# Editing a nanobody against a PepSY domain protein

The target was a PepSY domain-containing protein from Endozoicomonas.

Target sequence: MMESKTFFFLVAMFMAFCTSSFAKPPVPVAKPLSHIIKMLEGQGYRPIVDVSMNDGLWVVEAYKGSEKRALKVNPDSGEVVSDRPDD

Starting nanobody, numbered sequentially rather than by an antibody scheme: DVQLVESGGGLVQPGGSLRLSCAASGDIFSFLFMGWYRQAPGKQRELVATIYSDGDIYYADSVKGRFTISRDNAKNTVYLQMNSLRPEDTAVYYCNALLQRGRGYTEKYWGQGTLVTVSS

Predicted starting complex, target first:
């Protein structure tokens, strides 16, 4: 009797989590571009010179020290996914 | 549509001062940053100063302590106060702005430039 009640509770809780996970995972809300600019400056990318969108990523031209960098930045997380010299 | 118009350039002696203005017309309230670049004859355009929408400011090392960028929101105008001018500051000065026009769109605008000549 206790095993049956415990089993139903675990199954119901698991199904509720699975249902919530499958039915409606929240779509990540993209960070405001102004916030992403401040995140990049905090990592030493200063000043920001240009920002455009390409293939779902922010393409950012910025300086780090005296070196010009071309960044690709995830608009949802603000993560720098690519950092290359910008000629 | 946005237009940037620079003014205030001219001839000045070394050690002198000039104040450049960049008047913006059109919808500029979505700007991310505005700034000043300069281009001397035979050289690449270089960044001088940037002012961000939150009021944060950047200066190139070559102008720190001599130049001051500021903004007057009521006039939609950005200024560059240039003090202790040197012959190497001689250039055409360009205003620029970066605006966000939508979730995935930005636009970059340039003014026509204003000439600053520093010569005795």
């Amino acid at each position: 009797m206790m095993e049956s009640k415990t089993f139903f509770f675990l199954v119901a809780m698991f199904m509720a989590f699975c249902t919530s996970s499958f039915a409606k995972p929240p779509v990540p809300v993209a960070k405001p571009l102004s916030h992403i600019i401040k995140m990049l400056e905090g990592q030493g990318y200063r000043p920001i010179v240009d920002v455009s969108m390409n293939d779902g990523l922010w393409v950012v031209e910025a300086y780090k020290g005296s070196e010009k960098r071309a960044l690709k930045v995830n608009p949802d997380s603000g993560e720098v996914v690519s950092d290359r010299p910008d000629d | 549509d946005v237009q940037l118009v620079e003014s205030g350039g001219g001839l000045v002696q070394p050690g002198g001062s000039l104040r450049l203005s960049c008047a913006a017309s059109g919808d500029i309230f979505s700007f991310l940053f505005m700034g000043w670049y300069r281009q001397a004859p035979g050289k690449q355009r270089e960044l001088v100063a940037t002012i961000y929408s939150d009021g944060d400011i950047y200066y190139a090392d070559s102008v720190k302590g001599r130049f001051t960028i500021s903004r007057d929101n009521a006039k939609n105008t950005v200024y560059l106060q240039m003090n202790s001018l040197r012959p190497e500051d001689t250039a055409v000065y360009y205003c620029n702005a970066l605006l966000q026009r939508g979730r995935g769109y930005t636009e970059k605008y340039w003014g026509q430039g204003t000439l600053v000549t520093v010569s005795s």

All structures and binding outcomes here were predicted from modeled complexes, not measured.

## 1. G104→R

Against the starting design, the G104→R variant won on predicted affinity. In the binder's CDR3, glycine had only grazed target M53 and W58. Arginine lay against target M53 and P75 and formed a salt bridge with D76, so a large side chain probably put an underused surface to work. Although binder Y58 lost contact with target R46, this became the working design.

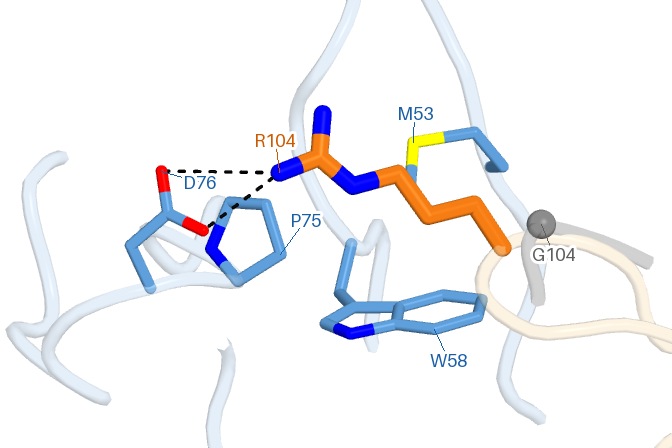
G104→R near target M53, W58, P75 and D76, with the old side chain gray, the new one orange and target residues blue. Throughout, dashed lines are the polar contacts of just the one model drawn; the text counts only contacts that most of the models share.

## 2. T106→V

Predicted affinity following T106→V turned out lower. This CDR3 threonine had rested against target W58 and hydrogen-bonded to the backbone of target V51. Valine, similar in shape but without a hydroxyl, kept only the packing. The missing bond was the likely cost, and threonine stayed.

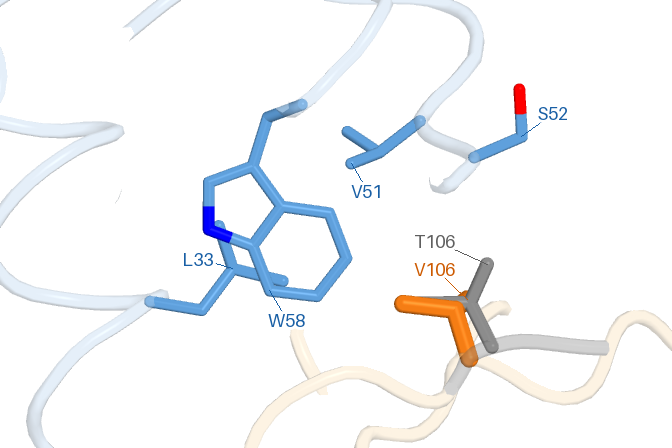
T106→V near target L33, V51, S52 and W58.

## 3. D54→Y and Q100→D

Together, D54→Y and Q100→D seemed to help predicted binding. In CDR2, position 54 traded a salt bridge with target K38 for packing along helix residues I37, K38 and E41, plus a hydrogen bond to E41. CDR3 position 100 touched target L33 before and after.

Elsewhere, binder R104 gained contact with target W58, while binder D56 lost its salt bridges to target K38 and R46. Broader coverage of the helix may have outweighed those losses, though neither edit was tested alone. Both entered the working design.

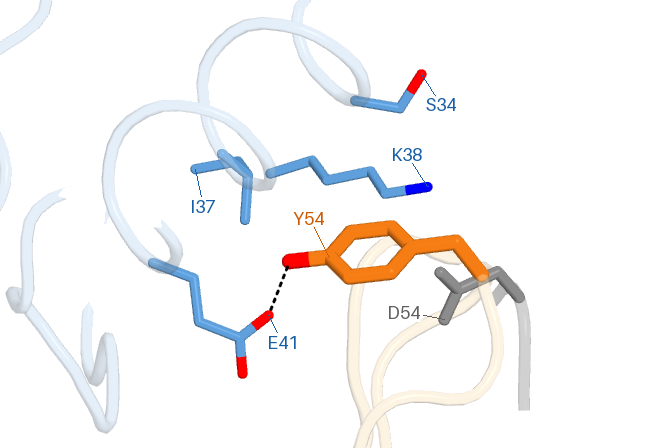
D54→Y near target S34, I37, K38 and E41.

## 4. D56→Y

For predicted binding, D56→Y was very harmful. The CDR2 aspartate had sat close to target E41, an awkward pairing of negative charges, yet with tyrosine the nanobody had no reliable modeled position on the target. The ring may have been too bulky, but there were no dependable contacts to confirm that. The edit was dropped.

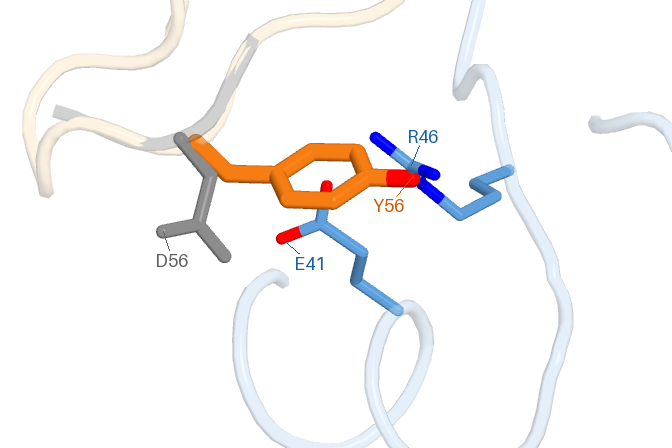
D56→Y near target E41 and R46, with the variant laid onto the earlier design's pose.

## 5. Y52→R and R104→K

For Y52→R with R104→K, the predicted verdict was strongly unfavorable. Y52 in CDR2 had packed against target I37 and E41 and hydrogen-bonded to the backbone of I48. Arginine replaced all that with a salt bridge to E41, and binder Y54 lost touch with target I37. Lysine at 104 kept the packing against target M53, W58 and P75 but not the bridge to D76. Either edit could have done the damage, and neither was kept.

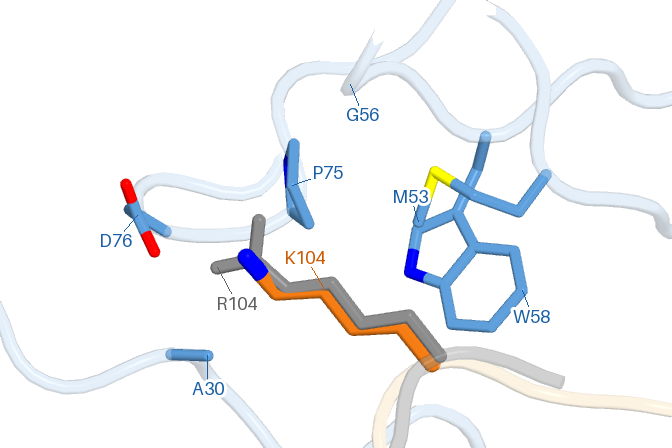
R104→K near target A30, M53, G56, W58, P75 and D76.

## 6. D56→N

Against the working design, the D56→N variant roughly tied on predicted affinity. Asparagine, neutral and about the size of aspartate, turned the like-charge encounter with target E41 into a hydrogen bond. The tie suggested that the repulsion had cost little, and D56 remained.

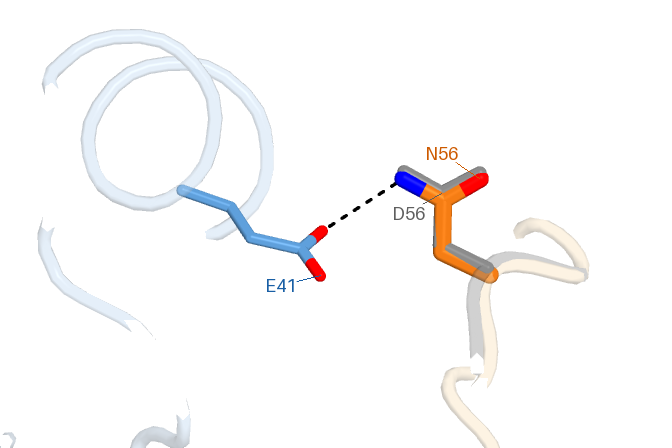
D56→N near target E41.

## 7. Y54→N and K108→R

Predicted affinity following Y54→N and K108→R came out far lower. Binder Y54 had covered target I37, K38 and E41, while K108 in CDR3 had leaned on target D50. The variant could not be placed with confidence. Losing the ring on the helix was one plausible cause and a poor fit for arginine's broader tip was another. Both edits were discarded.

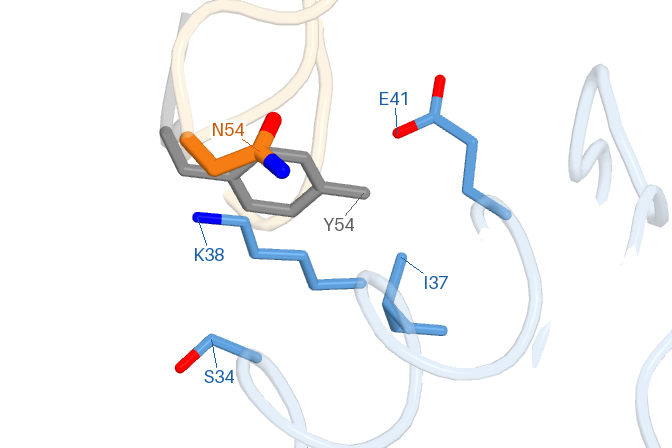
Y54→N near target S34, I37, K38 and E41, with the variant laid onto the earlier design's pose.

## 8. Y52→W

The Y52→W edit appeared to hurt in the prediction. Tryptophan packed against target I37 and I48 but gave up tyrosine's contact with E41 and its hydrogen bond to the I48 backbone. Binder L32, F33 and Y54 also lost contact with target S34, I48 and I37, respectively. An aromatic ring alone was apparently not enough, and tyrosine stayed.

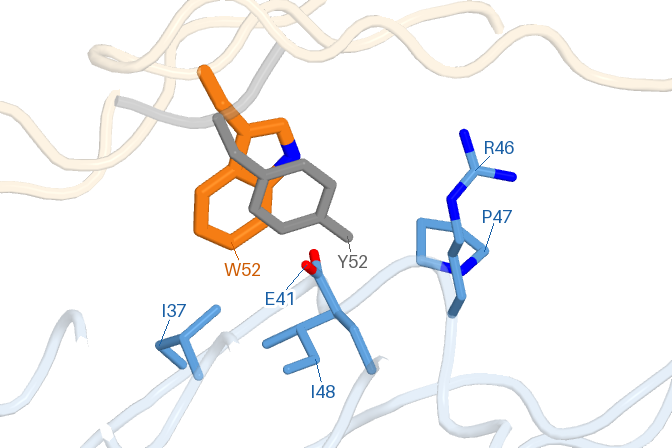
Y52→W near target I37, E41, R46, P47 and I48.

## 9. D100→Q and R104→Y

For predicted binding, D100→Q with R104→Y made little difference. The restored glutamine touched target L33 just as aspartate had. Tyrosine at 104 covered the same target M53, W58 and P75 as arginine, with a hydrogen bond to D76 replacing the salt bridge. Unless the edits offset each other, neither charge was essential. The working design was unchanged.

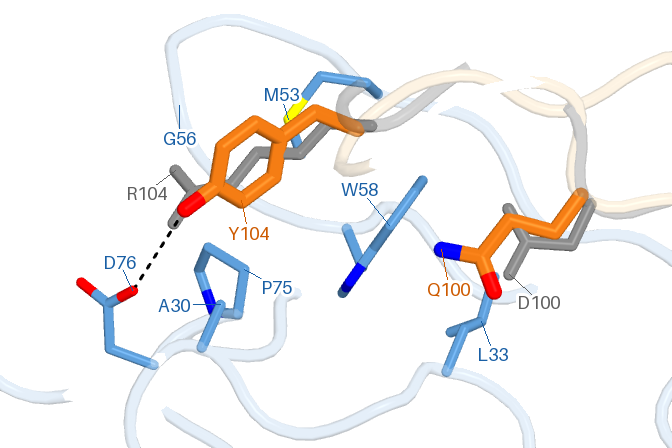
R104→Y and D100→Q near target A30, L33, M53, G56, W58, P75 and D76.

## 10. L32→E and Y52→H

The predicted verdict on L32→E with Y52→H was heavily unfavorable. In CDR1, glutamate kept leucine's contacts with target L33 and S34 and added I37, but put a charge beside nonpolar side chains. Histidine at 52 hydrogen-bonded to target E41 while losing tyrosine's packing and its bond to the I48 backbone. Either change could have outweighed the salt bridge that binder D56 regained with target R46. Neither was adopted.

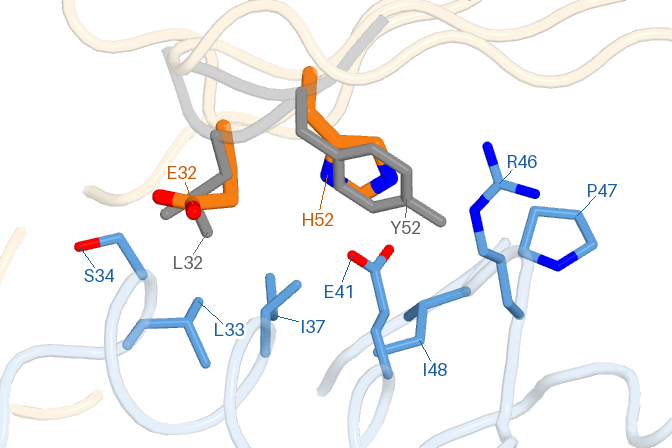
L32→E and Y52→H near target L33, S34, I37, E41, R46, P47 and I48.

## 11. Y58→W and Y105→R

Against the working design, the variant with Y58→W and Y105→R won on predicted affinity. At CDR2 position 58, tyrosine had touched target P47, whereas the larger tryptophan spanned both R46 and P47. CDR3 position 105 only brushed the target's own W58 before and after, and binder D100 lost contact with target L33. Wider coverage of the target loop was a plausible explanation, though the edits were not separated. Both were carried forward.

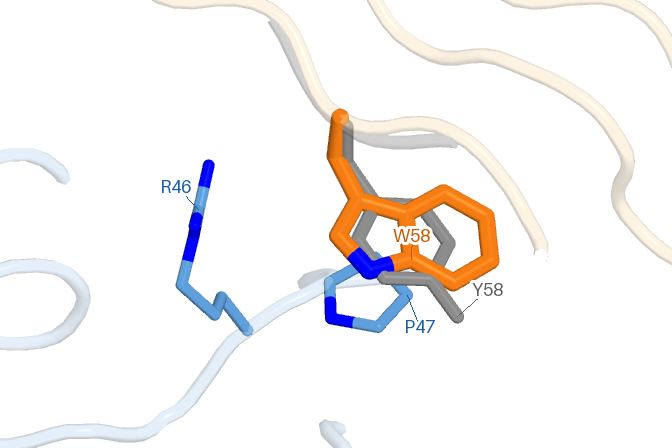
Y58→W near target R46 and P47.

## 12. L32→P and K108→R

Predicted affinity following L32→P and K108→R fell sharply, and no trustworthy binding pose emerged. Binder L32 had nestled against target L33, S34 and I37. Binder K108 had formed a salt bridge with target D50 and a hydrogen bond to the V49 backbone. Proline may have distorted CDR1, but K108→R had also been part of candidate 7, so it too remained suspect. Neither edit survived.

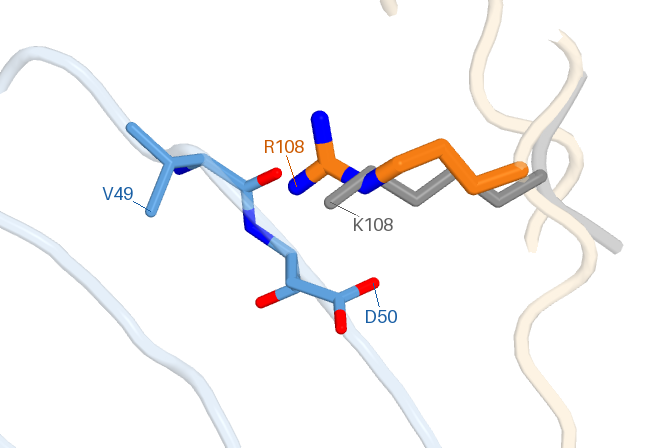
K108→R near target V49 and D50, with the variant laid onto the earlier design's pose.

## 13. W58→I and R105→G

The binder edits W58→I and R105→G seemed to hurt predicted binding badly, leaving the complex without a convincing arrangement. Isoleucine removed the flat ring that had covered target R46 and P47. R105 had hardly met target W58, but glycine could have loosened CDR3. The cause stayed unresolved, and the working design stood.

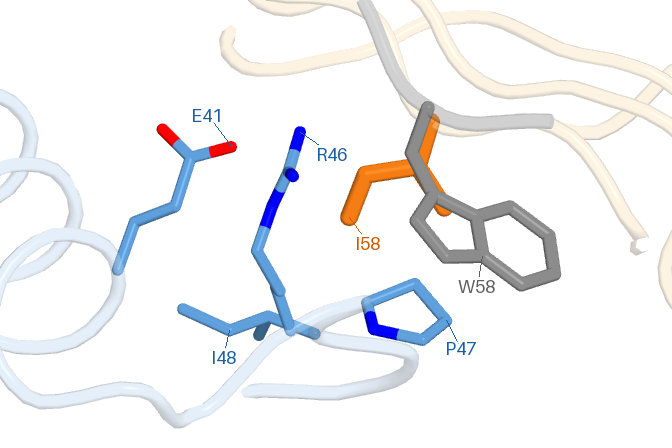
Binder W58→I near target E41, R46, P47 and I48, with the variant laid onto the earlier design's pose.

## 14. R104→Y and E107→Q

For predicted binding, R104→Y with E107→Q was essentially inconsequential. Tyrosine kept the packing on target M53, W58 and P75 and added A30, this time without bonding to D76. CDR3 position 107 made no lasting target contact in either form. As in candidate 9, filling the surface seemed more important than the salt bridge. R104 and E107 were retained.

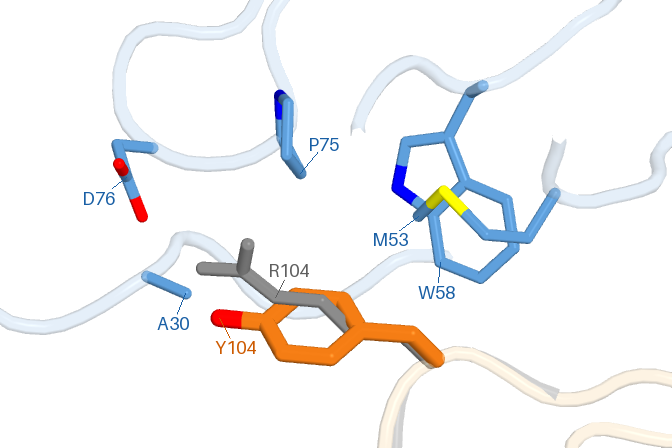
R104→Y near target A30, M53, W58, P75 and D76.

## 15. Y52→K and R105→Q

For Y52→K with R105→Q, the predicted verdict was strongly negative. Lysine still packed against target I37 and E41 and added a salt bridge to E41, but like every other replacement at 52, it lost the bond to the I48 backbone. Binder F33 and Y54 both came away from target I37, and Y54 also stopped packing against E41. Position 105 still only skimmed target W58, so suspicion fell mainly on the lysine, without proof. Both edits were left behind.

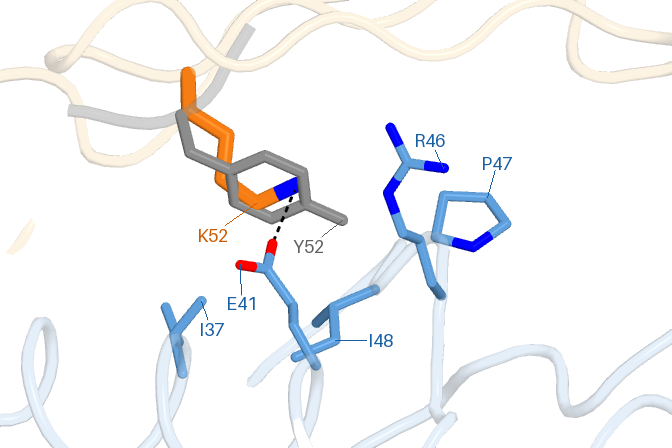
Y52→K near target I37, E41, R46, P47 and I48.

## 16. F33→Y and L98→P

Against the working design, the variant with F33→Y and L98→P lost heavily on predicted affinity, with no credible placement on the target. F33 in CDR1 had sat against target I37, I48 and V49, and L98 in CDR3 against target V51. A hydroxyl might have been unwelcome in that nonpolar patch, or proline might have disrupted the base of CDR3. Neither edit was kept.

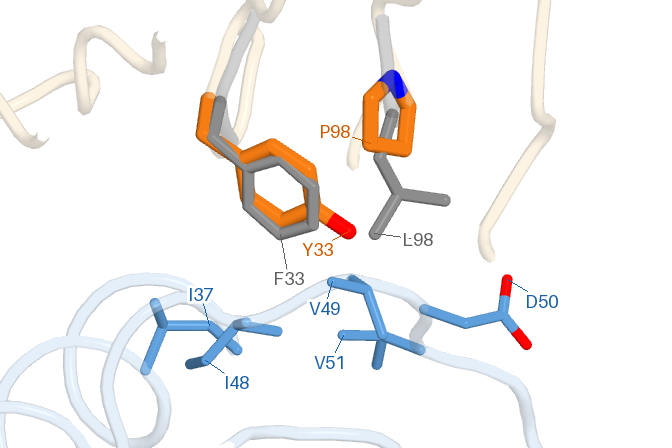
F33→Y and L98→P near target I37, I48, V49, D50 and V51, with the variant laid onto the earlier design's pose.

## The resulting design

The best design was candidate 11, carrying D54→Y, Y58→W, Q100→D, G104→R and Y105→R. Its predicted binding was far better than that of the start, and its interface was modeled with confidence.

Final sequence: DVQLVESGGGLVQPGGSLRLSCAASGDIFSFLFMGWYRQAPGKQRELVATIYSYGDIWYADSVKGRFTISRDNAKNTVYLQMNSLRPEDTAVYYCNALLDRGRRRTEKYWGQGTLVTVSS

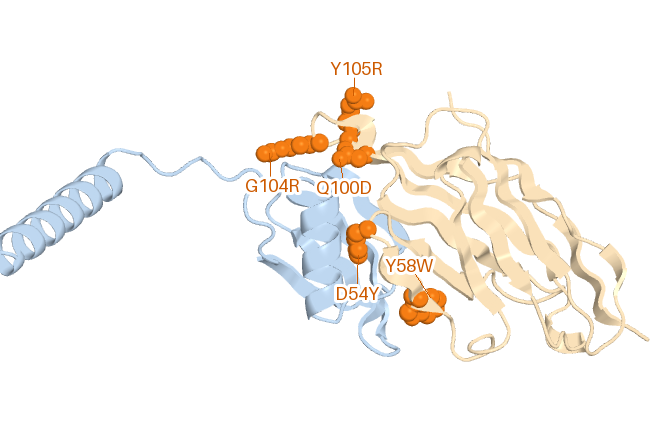
The final complex, with the target pale blue, the binder pale orange and side chains that differ from the start as orange spheres.

## What this target wants from a binder

The predictions favored broad packing anchored by hydrogen bonds to the target's backbone. In CDR2, that meant tyrosine at 52, lying on target I37 and E41 and bonding to I48. The best design also had tyrosine at 54 along the helix and tryptophan at 58 over target R46 and P47, although each arrived with a second edit. Nonpolar binder residues L32, F33 and L98 covered the patch around target L33, I37, I48, V49 and V51.

In CDR3, the models favored threonine at 106 for its bond to the target's V51 backbone, and a large residue at 104, arginine or tyrosine, against target M53, W58 and P75. Binder K108 paired with target D50 and the V49 backbone. Binder positions 100 and 107 looked more forgiving, and 56 accepted aspartate or asparagine.

The predictions argued against replacing binder Y52, even to gain a salt bridge, against removing the hydroxyl at 106 and against tyrosine at 56. Proline at 32 or 98, glutamate at 32, tyrosine at 33, smaller residues at 54 or 58 and arginine at 108 also deserved caution, though each was seen only in a pair of edits.